Client: The target is an RNA-binding protein from a Thermoprotei archaeon: MPKISKLWAEIEATVRIGKKGLSENIINEIKNQLKSRGVVKIKVLRNYAEATPNFDRFRFAEEIAEKTESVLLGVRGRCILLAEKKYALKLKPKSRKRRRR

The starting nanobody, numbered sequentially, is: EVQLVESGGGTVQPGGSLRLSCEVSGTIVPISASGWDRQAPGKQRELVATIFRSGTIRYADSVKGRFAISRDKDKNTVYLEMNNLKPEDTAVYYCDVYIFDRGSSNASFSWGQGTQVTVSS

This is the structural model for those sequences.
């Protein structure tokens, strides 16, 4: 089972969000990549972030996850890592240590 | 350290009803998504129902119209009401939670040990 840190290193950003923002076309593209690959990395372009008043990358990432019915695995800089819920259930990632009994 | 305790499983006849509960403890971070998945003998674990922090709900096609997920934020508890149960619903049902931690900028996932649901005549 891959760790989230491994996904960050190995998954290329295949969706970019520019000045047009989170359009219906972008939402559908994210859903399609989630369906085919289970995971997607998104790059929020600087021109969108700088043009958006009070831009909050974490809140934006949470919004994308909800609109695409996926789970937010992580945010690094302006990159967002999302996964299908069933893909995420197979991961054993923690920012710290995993617990079991 | 998140702990999940499922309860409410049991044996019922076809057409019967059960209500599963999952009490979540050991976290001060709001839960971003929670839900139920199940695993029948010899089968892969499958999603049954998910409720997101926003209130958005998703069900597997096989349970739509028969199952209802809900939550009680004050008790940190997630419920699954299962109606019109069928033999194919027989499985171990697991509660799951997803927490996104802004401090680490990463997700954490937790599952319970499961509760058995058996539907047989």
């Amino acid at each position: 089972m891959p760790k989230i840190s491994k996904l960050w290193a190995e998954i290329e950003a295949t969706v970019r969000i520019g000045k047009k923002g989170l359009s219906e076309n972008i939402i559908n593209e994210i859903k399609n990549q989630l369906k085919s690959r289970g995971v997607v990395k998104i790059k929020v372009l600087r021109n969108y972030a700088e043009a958006t008043p009070n831009f909050d990358r974490f809140r934006f990432a949470e919004e994308i996850a909800e609109k695409t019915e996926s789970v937010l695995l992580g945010v690094r800089g302006r990159c967002i890592l999302l996964a299908e819920k069933k893909y995420a259930l197979k991961l054993k990632p923690k920012s710290r240590k995993r617990r079991r009994r | 350290e998140v702990q999940l305790v499922e309860s409410g499983g049991g044996t019922v006849q076809p057409g019967g009803s059960l209500r599963l509960s999952c009490e979540v403890s050991g976290t001060i971070v709001p839960i971003s998504a929670s839900g139920w998945d199940r695993q029948a003998p010899g089968k892969q674990r499958e999603l049954v129902a998910t409720i997101f922090r926003s209130g958005t709900i998703r069900y597997a096609d096989s349970v739509k119209g028969r199952f209802a997920i809900s939550r009680d934020k004050d008790k940190n508890t997630v419920y699954l009401e299962m109606n019109n149960l069928k033999p194919e619903d027989t499985a171990v049902y697991y509660c799951d939670v997803y927490i996104f931690d802004r401090g680490s900028s990463n997700a954490s996932f937790s599952w319970g040990q499961g509760t058995q649901v058996t539907v047989s005549s």

Consultant: Every structure and binding effect here is predicted by computer rather than measured.

Client: Does the nanobody's F52N variant show enhanced affinity over the starting design?

Consultant: No, predicted affinity is diminished. F52, in CDR2, rests against target E69. The variant cannot be placed on the target with confidence, so its contacts offer no explanation. The starting design remains the template, the best so far on which each step builds.

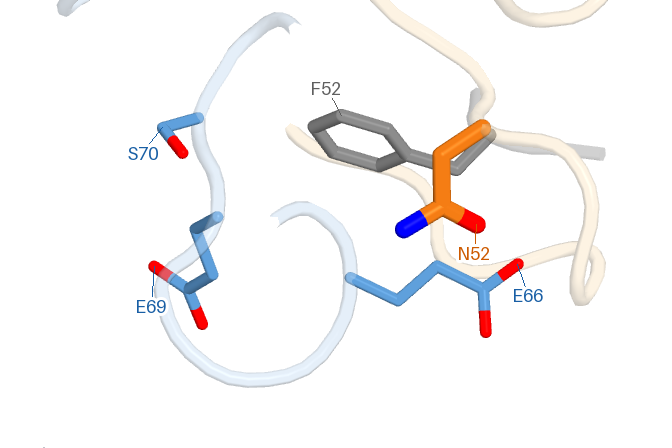
F52N near target E66, E69 and S70, with the old side chain gray, the new one orange and target residues blue. Dashes in these pictures mark polar contacts in a single prediction; the description keeps to bonds found in a majority of the models.

Client: Is S104G favourable or unfavourable for binding?

Consultant: Neither; it looks neutral in the model. This CDR3 position makes no lasting target contact as serine or glycine. The template keeps S104.

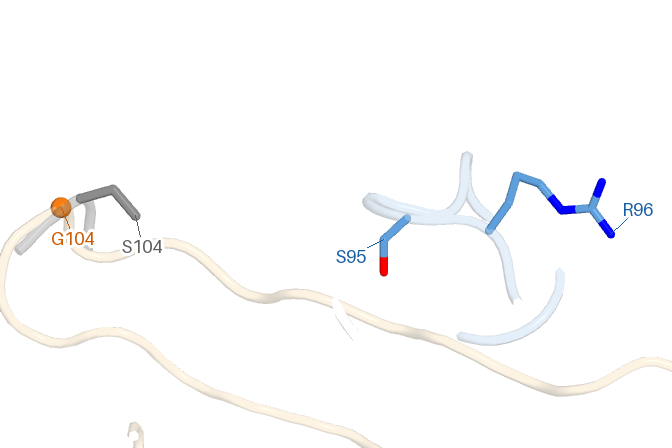
S104G with target S95 and R96.

Client: Does S32Q strengthen binding to the target?

Consultant: Yes, it is predicted to. S32, in CDR1, has no stable contact, whereas glutamine lies against target V71 and L72 and hydrogen-bonds to the L72 backbone. The longer side chain seems to bring a polar group within reach of this target strand. Q32 joins the template.

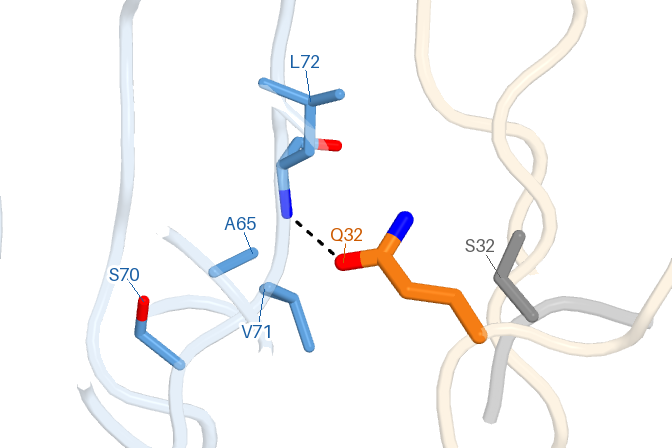
S32Q with target A65, S70, V71 and L72.

Client: After F100I, does the binder bind more or less avidly?

Consultant: Less avidly, the prediction suggests. F100, in CDR3, covers target F58, L72, G74 and V75, while isoleucine reaches only F58 and L72. Both are hydrophobic, so the breadth of the ring probably matters. F100 stays.

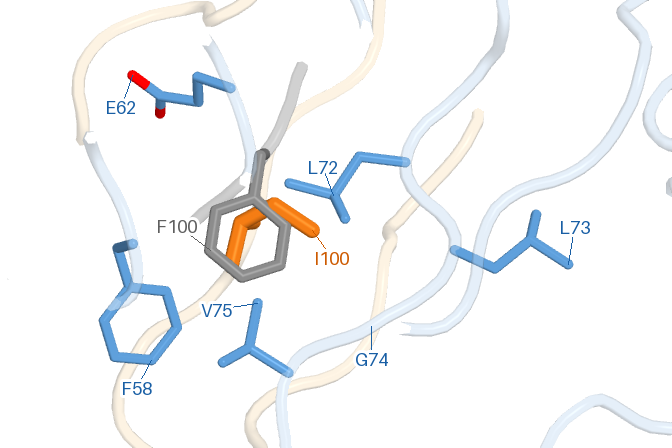
F100I with target F58, L72, G74 and V75.

Client: Does Y98L strengthen the binder's hold on the target?

Consultant: Yes, modelled binding is stronger. In the template, Y98 of CDR3 touches target V71, K85 and A88, and leucine retains only V71. Losing contacts does not explain a gain, though a smaller nonpolar side chain may fit more easily here. L98 is carried forward.

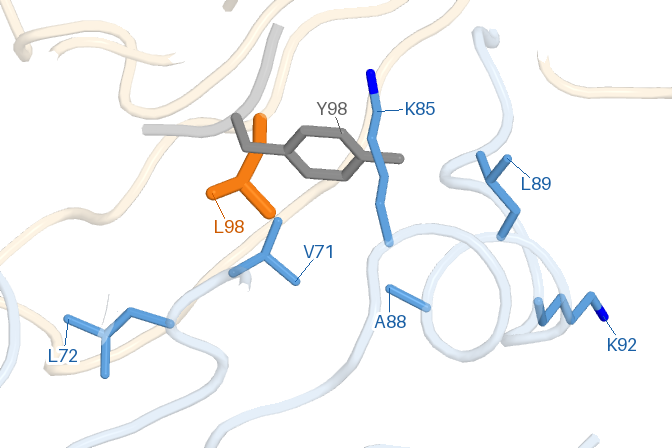
Y98L with target V71, K85 and A88.

Client: Would you label N106K beneficial, detrimental or neutral?

Consultant: Neutral, as predicted. N106, in CDR3, only grazes target L73, and lysine finds no steady partner. Binder R102 also stops sitting near the like-charged target R59, with no evident benefit. The template is unchanged.

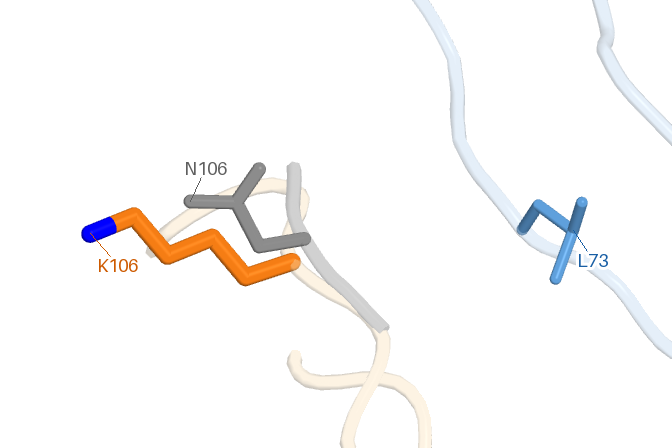
N106K with target L73.

Client: Does the S34K variant show enhanced affinity over the template?

Consultant: No, computed affinity is diminished. Either side chain at this CDR1 position merely brushes target K85, so the contacts say little. Extra bulk or a positive charge near that lysine may be the cost. S34 stays.

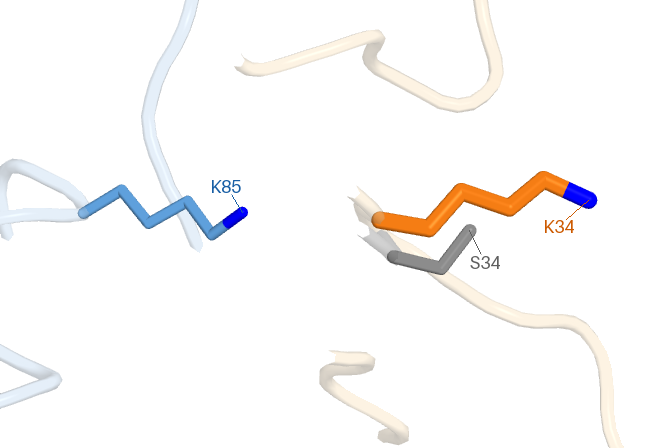
S34K with target K85.

Client: Is F100D favourable or unfavourable?

Consultant: Strongly unfavourable in the prediction. The ring spans target F58 and the strand from L72 to V75, but aspartate keeps only F58. The binder shifts, and its R102 loses contact with target F58 and a salt bridge to E62. A short, charged side chain apparently suits this largely nonpolar patch even less than isoleucine does. F100 is kept.

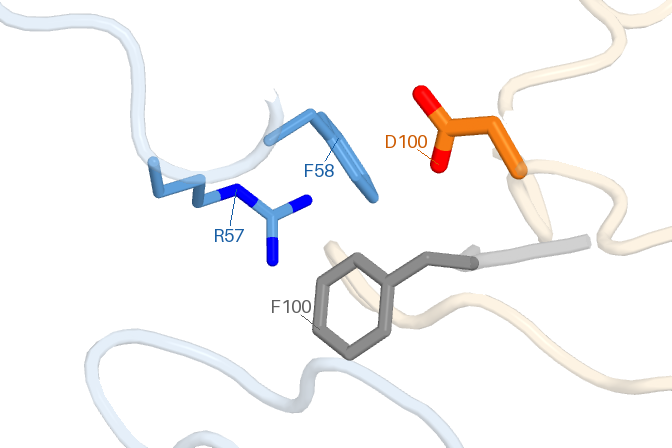
F100D with target R57 and F58, the old binder laid onto the new pose.

Client: Does F52A strengthen binding?

Consultant: No, predicted binding gets much weaker. The ring's contact with target E69 disappears, and alanine hardly reaches target K85. A methyl group is probably too small to replace the ring, so F52 stays.

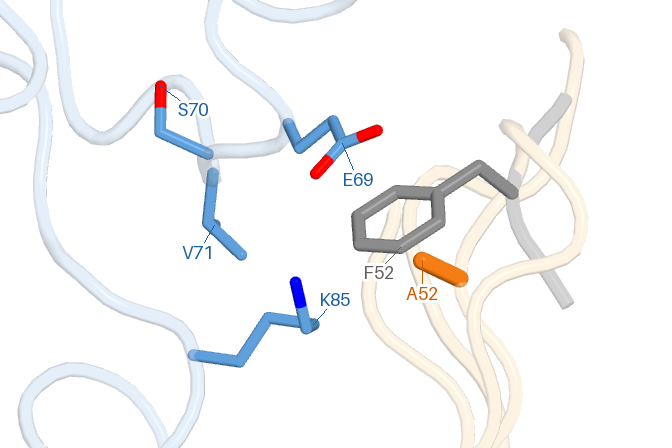
F52A with target E69, S70, V71 and K85.

Client: After I99T, is the target bound more or less avidly?

Consultant: More avidly, according to the model. Neither residue at this CDR3 position keeps up a target contact, and binder W111 loses its contact with target P93. The contacts leave this gain unexplained. T99 enters the template.

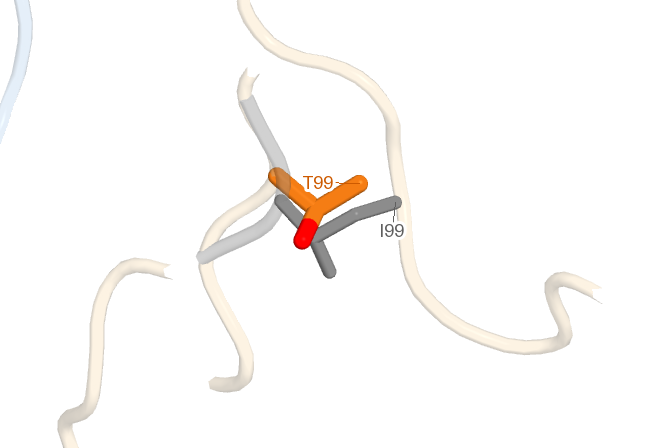
I99T, with no target residue close enough to be drawn.

Client: Does L98K strengthen the binder's hold?

Consultant: No, binding is expected to be far weaker. Leucine now touches target V71 and K85, while lysine keeps only V71. The binder moves, and its Q32 loses the hydrogen bond to the target L72 backbone. A positive charge may be poorly tolerated beside nonpolar V71 and positive K85 on the target. L98 stays.

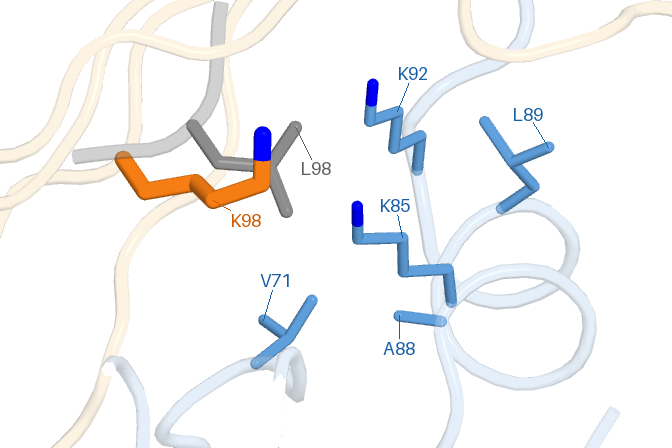
L98K with target V71, K85, A88, L89 and K92.

Client: Which label fits P30R: beneficial, detrimental or neutral?

Consultant: Beneficial, in the prediction. P30, in CDR1, has no settled contact. Arginine lies against E62 and E66 on a target helix and forms a salt bridge with E66, so a long, positive side chain appears to suit this acidic surface.

The binder also repositions. Its framework D37 gains a salt bridge to target K92, its L47 moves from target K85 to L89, and its F52 meets target V71, while its S34 and T50 lose hydrogen bonds to target K85. The gain may owe something to this rearrangement. R30 joins the template.

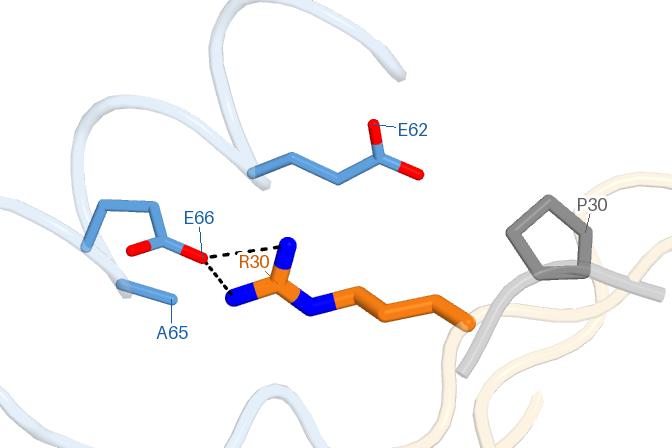
P30R with target E62, A65 and E66.

Client: Does the Q32W variant show enhanced affinity over that template?

Consultant: No, modelled affinity is diminished. Tryptophan spreads over target E62, A65, E66, V71 and L72, but lacks glutamine's hydrogen bond to the L72 backbone. Binder R30 gains a salt bridge to target E62 yet loses its close fit against E62 and E66, and binder S54 loses a hydrogen bond to target K85. Wider coverage seemingly cannot repay those losses. Q32 stays.

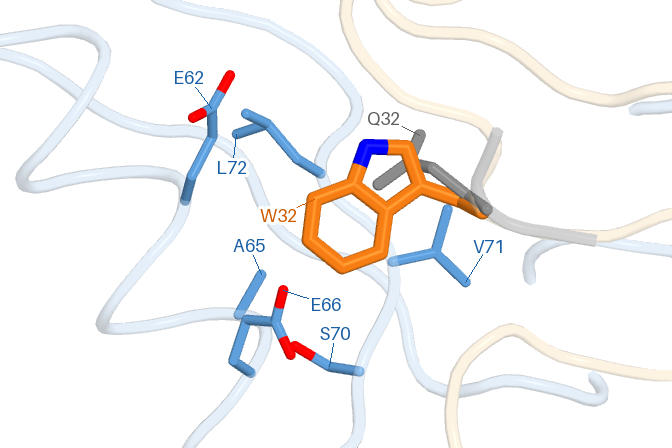
Q32W with target E62, A65, E66, V71 and L72.

Client: Is T56S favourable or unfavourable?

Consultant: Neither; the computed effect is neutral. Both side chains at this CDR2 position rest against target K85, suggesting that threonine's methyl group adds little. The template keeps T56.

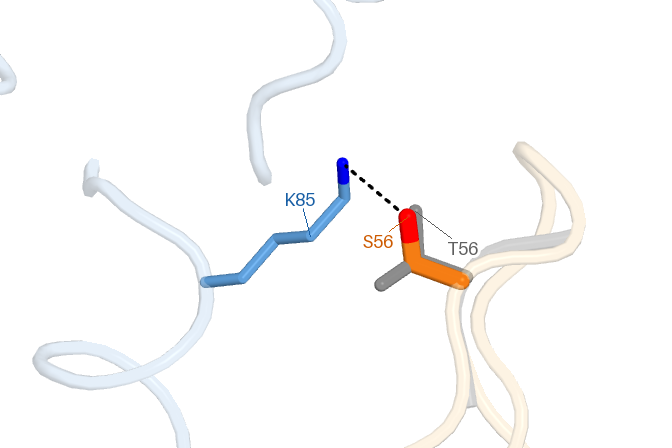
T56S with target K85.

Client: Does F52V strengthen binding?

Consultant: No, predicted binding is much weaker. F52 now sits against target V71, K85 and L89, and valine reaches only V71. Binder R30 trades its salt bridge with target E66 for one with E62, and binder Q32 hydrogen-bonds to target E62 instead of the L72 backbone. A small hydrophobic residue seems unable to fill the ring's place. F52 stays.

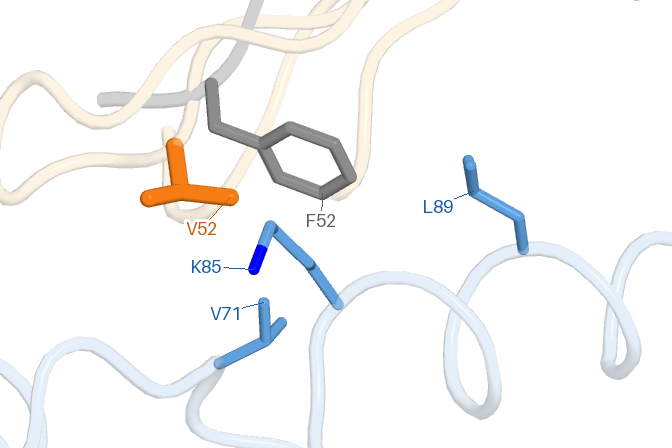
F52V with target V71, K85 and L89.

Client: After F52Q, does the binder bind more or less avidly?

Consultant: Far less avidly, in the model. Glutamine gives up the ring's contacts and only skims target A65. The binder shifts, its R30 loses the salt bridge to target E66, and its R45 approaches the like-charged target K92. A flexible polar side chain looks like another poor substitute for the ring, and the template is unchanged.

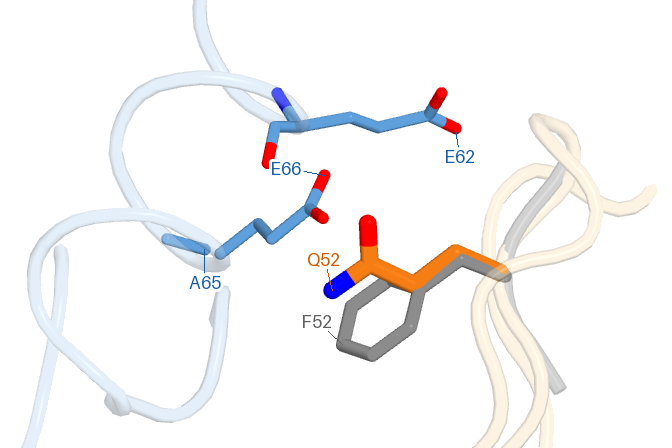
F52Q with target E62, A65 and E66, the old binder laid onto the new pose.

Client: Does R53M strengthen how the binder holds on?

Consultant: No, predicted binding stays roughly where it was. R53, in CDR2, forms a salt bridge with target E66, whereas methionine makes no lasting contact. That bridge appears dispensable, perhaps because binder R30 also pairs with target E66. The template retains R53.

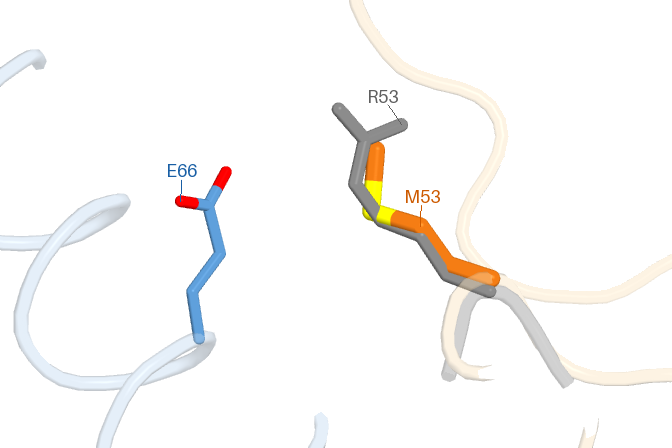
R53M with target E66.

Client: Is F109E beneficial, detrimental or neutral?

Consultant: Severely detrimental, by prediction. F109, in CDR3, nestles against target M1, L91, K92 and P93, while glutamate touches only L89. The pose changes, and binder R30 loses its hold on target E62 and E66. A carboxylate is probably a poor match for the mostly nonpolar surface the ring covers. F109 stays.

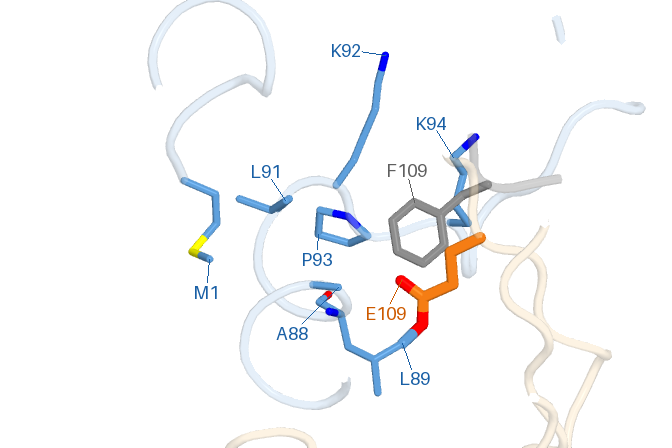
F109E with target M1, L89, L91, K92 and P93.

Client: Does the F109I variant show enhanced affinity over the template?

Consultant: No, expected affinity is diminished. Isoleucine also exchanges the ring's contacts for target L89. The binder shifts, breaking the salt bridges from its R30 and D37 to target E66 and K92, although R30 gains one with target E62. Staying hydrophobic may soften the loss relative to glutamate, but the ring's shape seems to count too. F109 is kept.

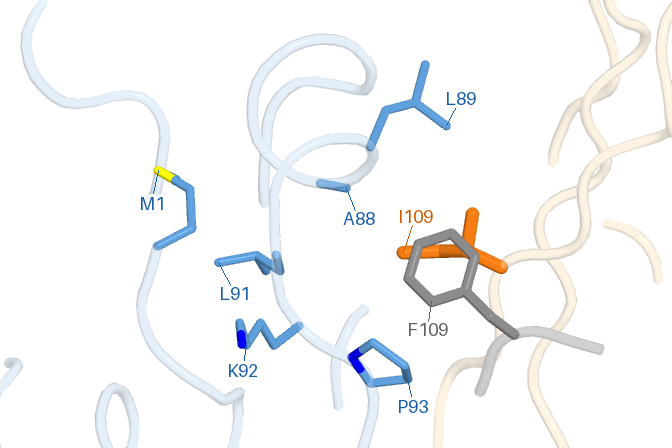
F109I with target M1, L89, L91, K92 and P93.

Client: Which design comes out best overall?

Consultant: The template with the substitutions P30R, S32Q, Y98L and I99T. It is predicted to bind far better than the start, and its interface is modelled with confidence.

Its sequence is: EVQLVESGGGTVQPGGSLRLSCEVSGTIVRIQASGWDRQAPGKQRELVATIFRSGTIRYADSVKGRFAISRDKDKNTVYLEMNNLKPEDTAVYYCDVLTFDRGSSNASFSWGQGTQVTVSS

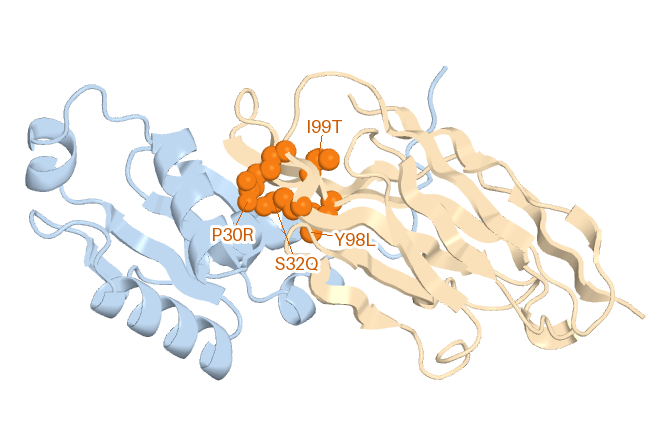
The final complex, with the target pale blue, the binder pale orange and the side chains that differ from the start as orange spheres.

Client: What does this target want from a binder?

Consultant: The predictions favour phenylalanine at binder positions 52, 100 and 109. F52 meets target V71, K85 and L89; F100 covers target F58 and the L72 to V75 strand; and F109 lies against target M1 and L91 to P93. Every replacement tried at these positions fares worse, even the hydrophobic ones.

Around those rings, they favour arginine at binder position 30 for the acidic helix, glutamine at 32 to hydrogen-bond to the target L72 backbone, and leucine at 98 beside target V71. Threonine is preferred at 99 for reasons the contacts do not show. The model also has binder S105 and A107 pairing backbone to backbone with target V75 and L73, binder R102 bridging to target D56 and E62, and binder D37 and D96 bridging to target K92, though no step tests these directly.

The substitutions tried at binder positions 53, 56, 104 and 106 make little predicted difference. The predictions argue against smaller or polar replacements for the three rings, tryptophan at 32, and lysine at 34 or 98, close to the target's K85.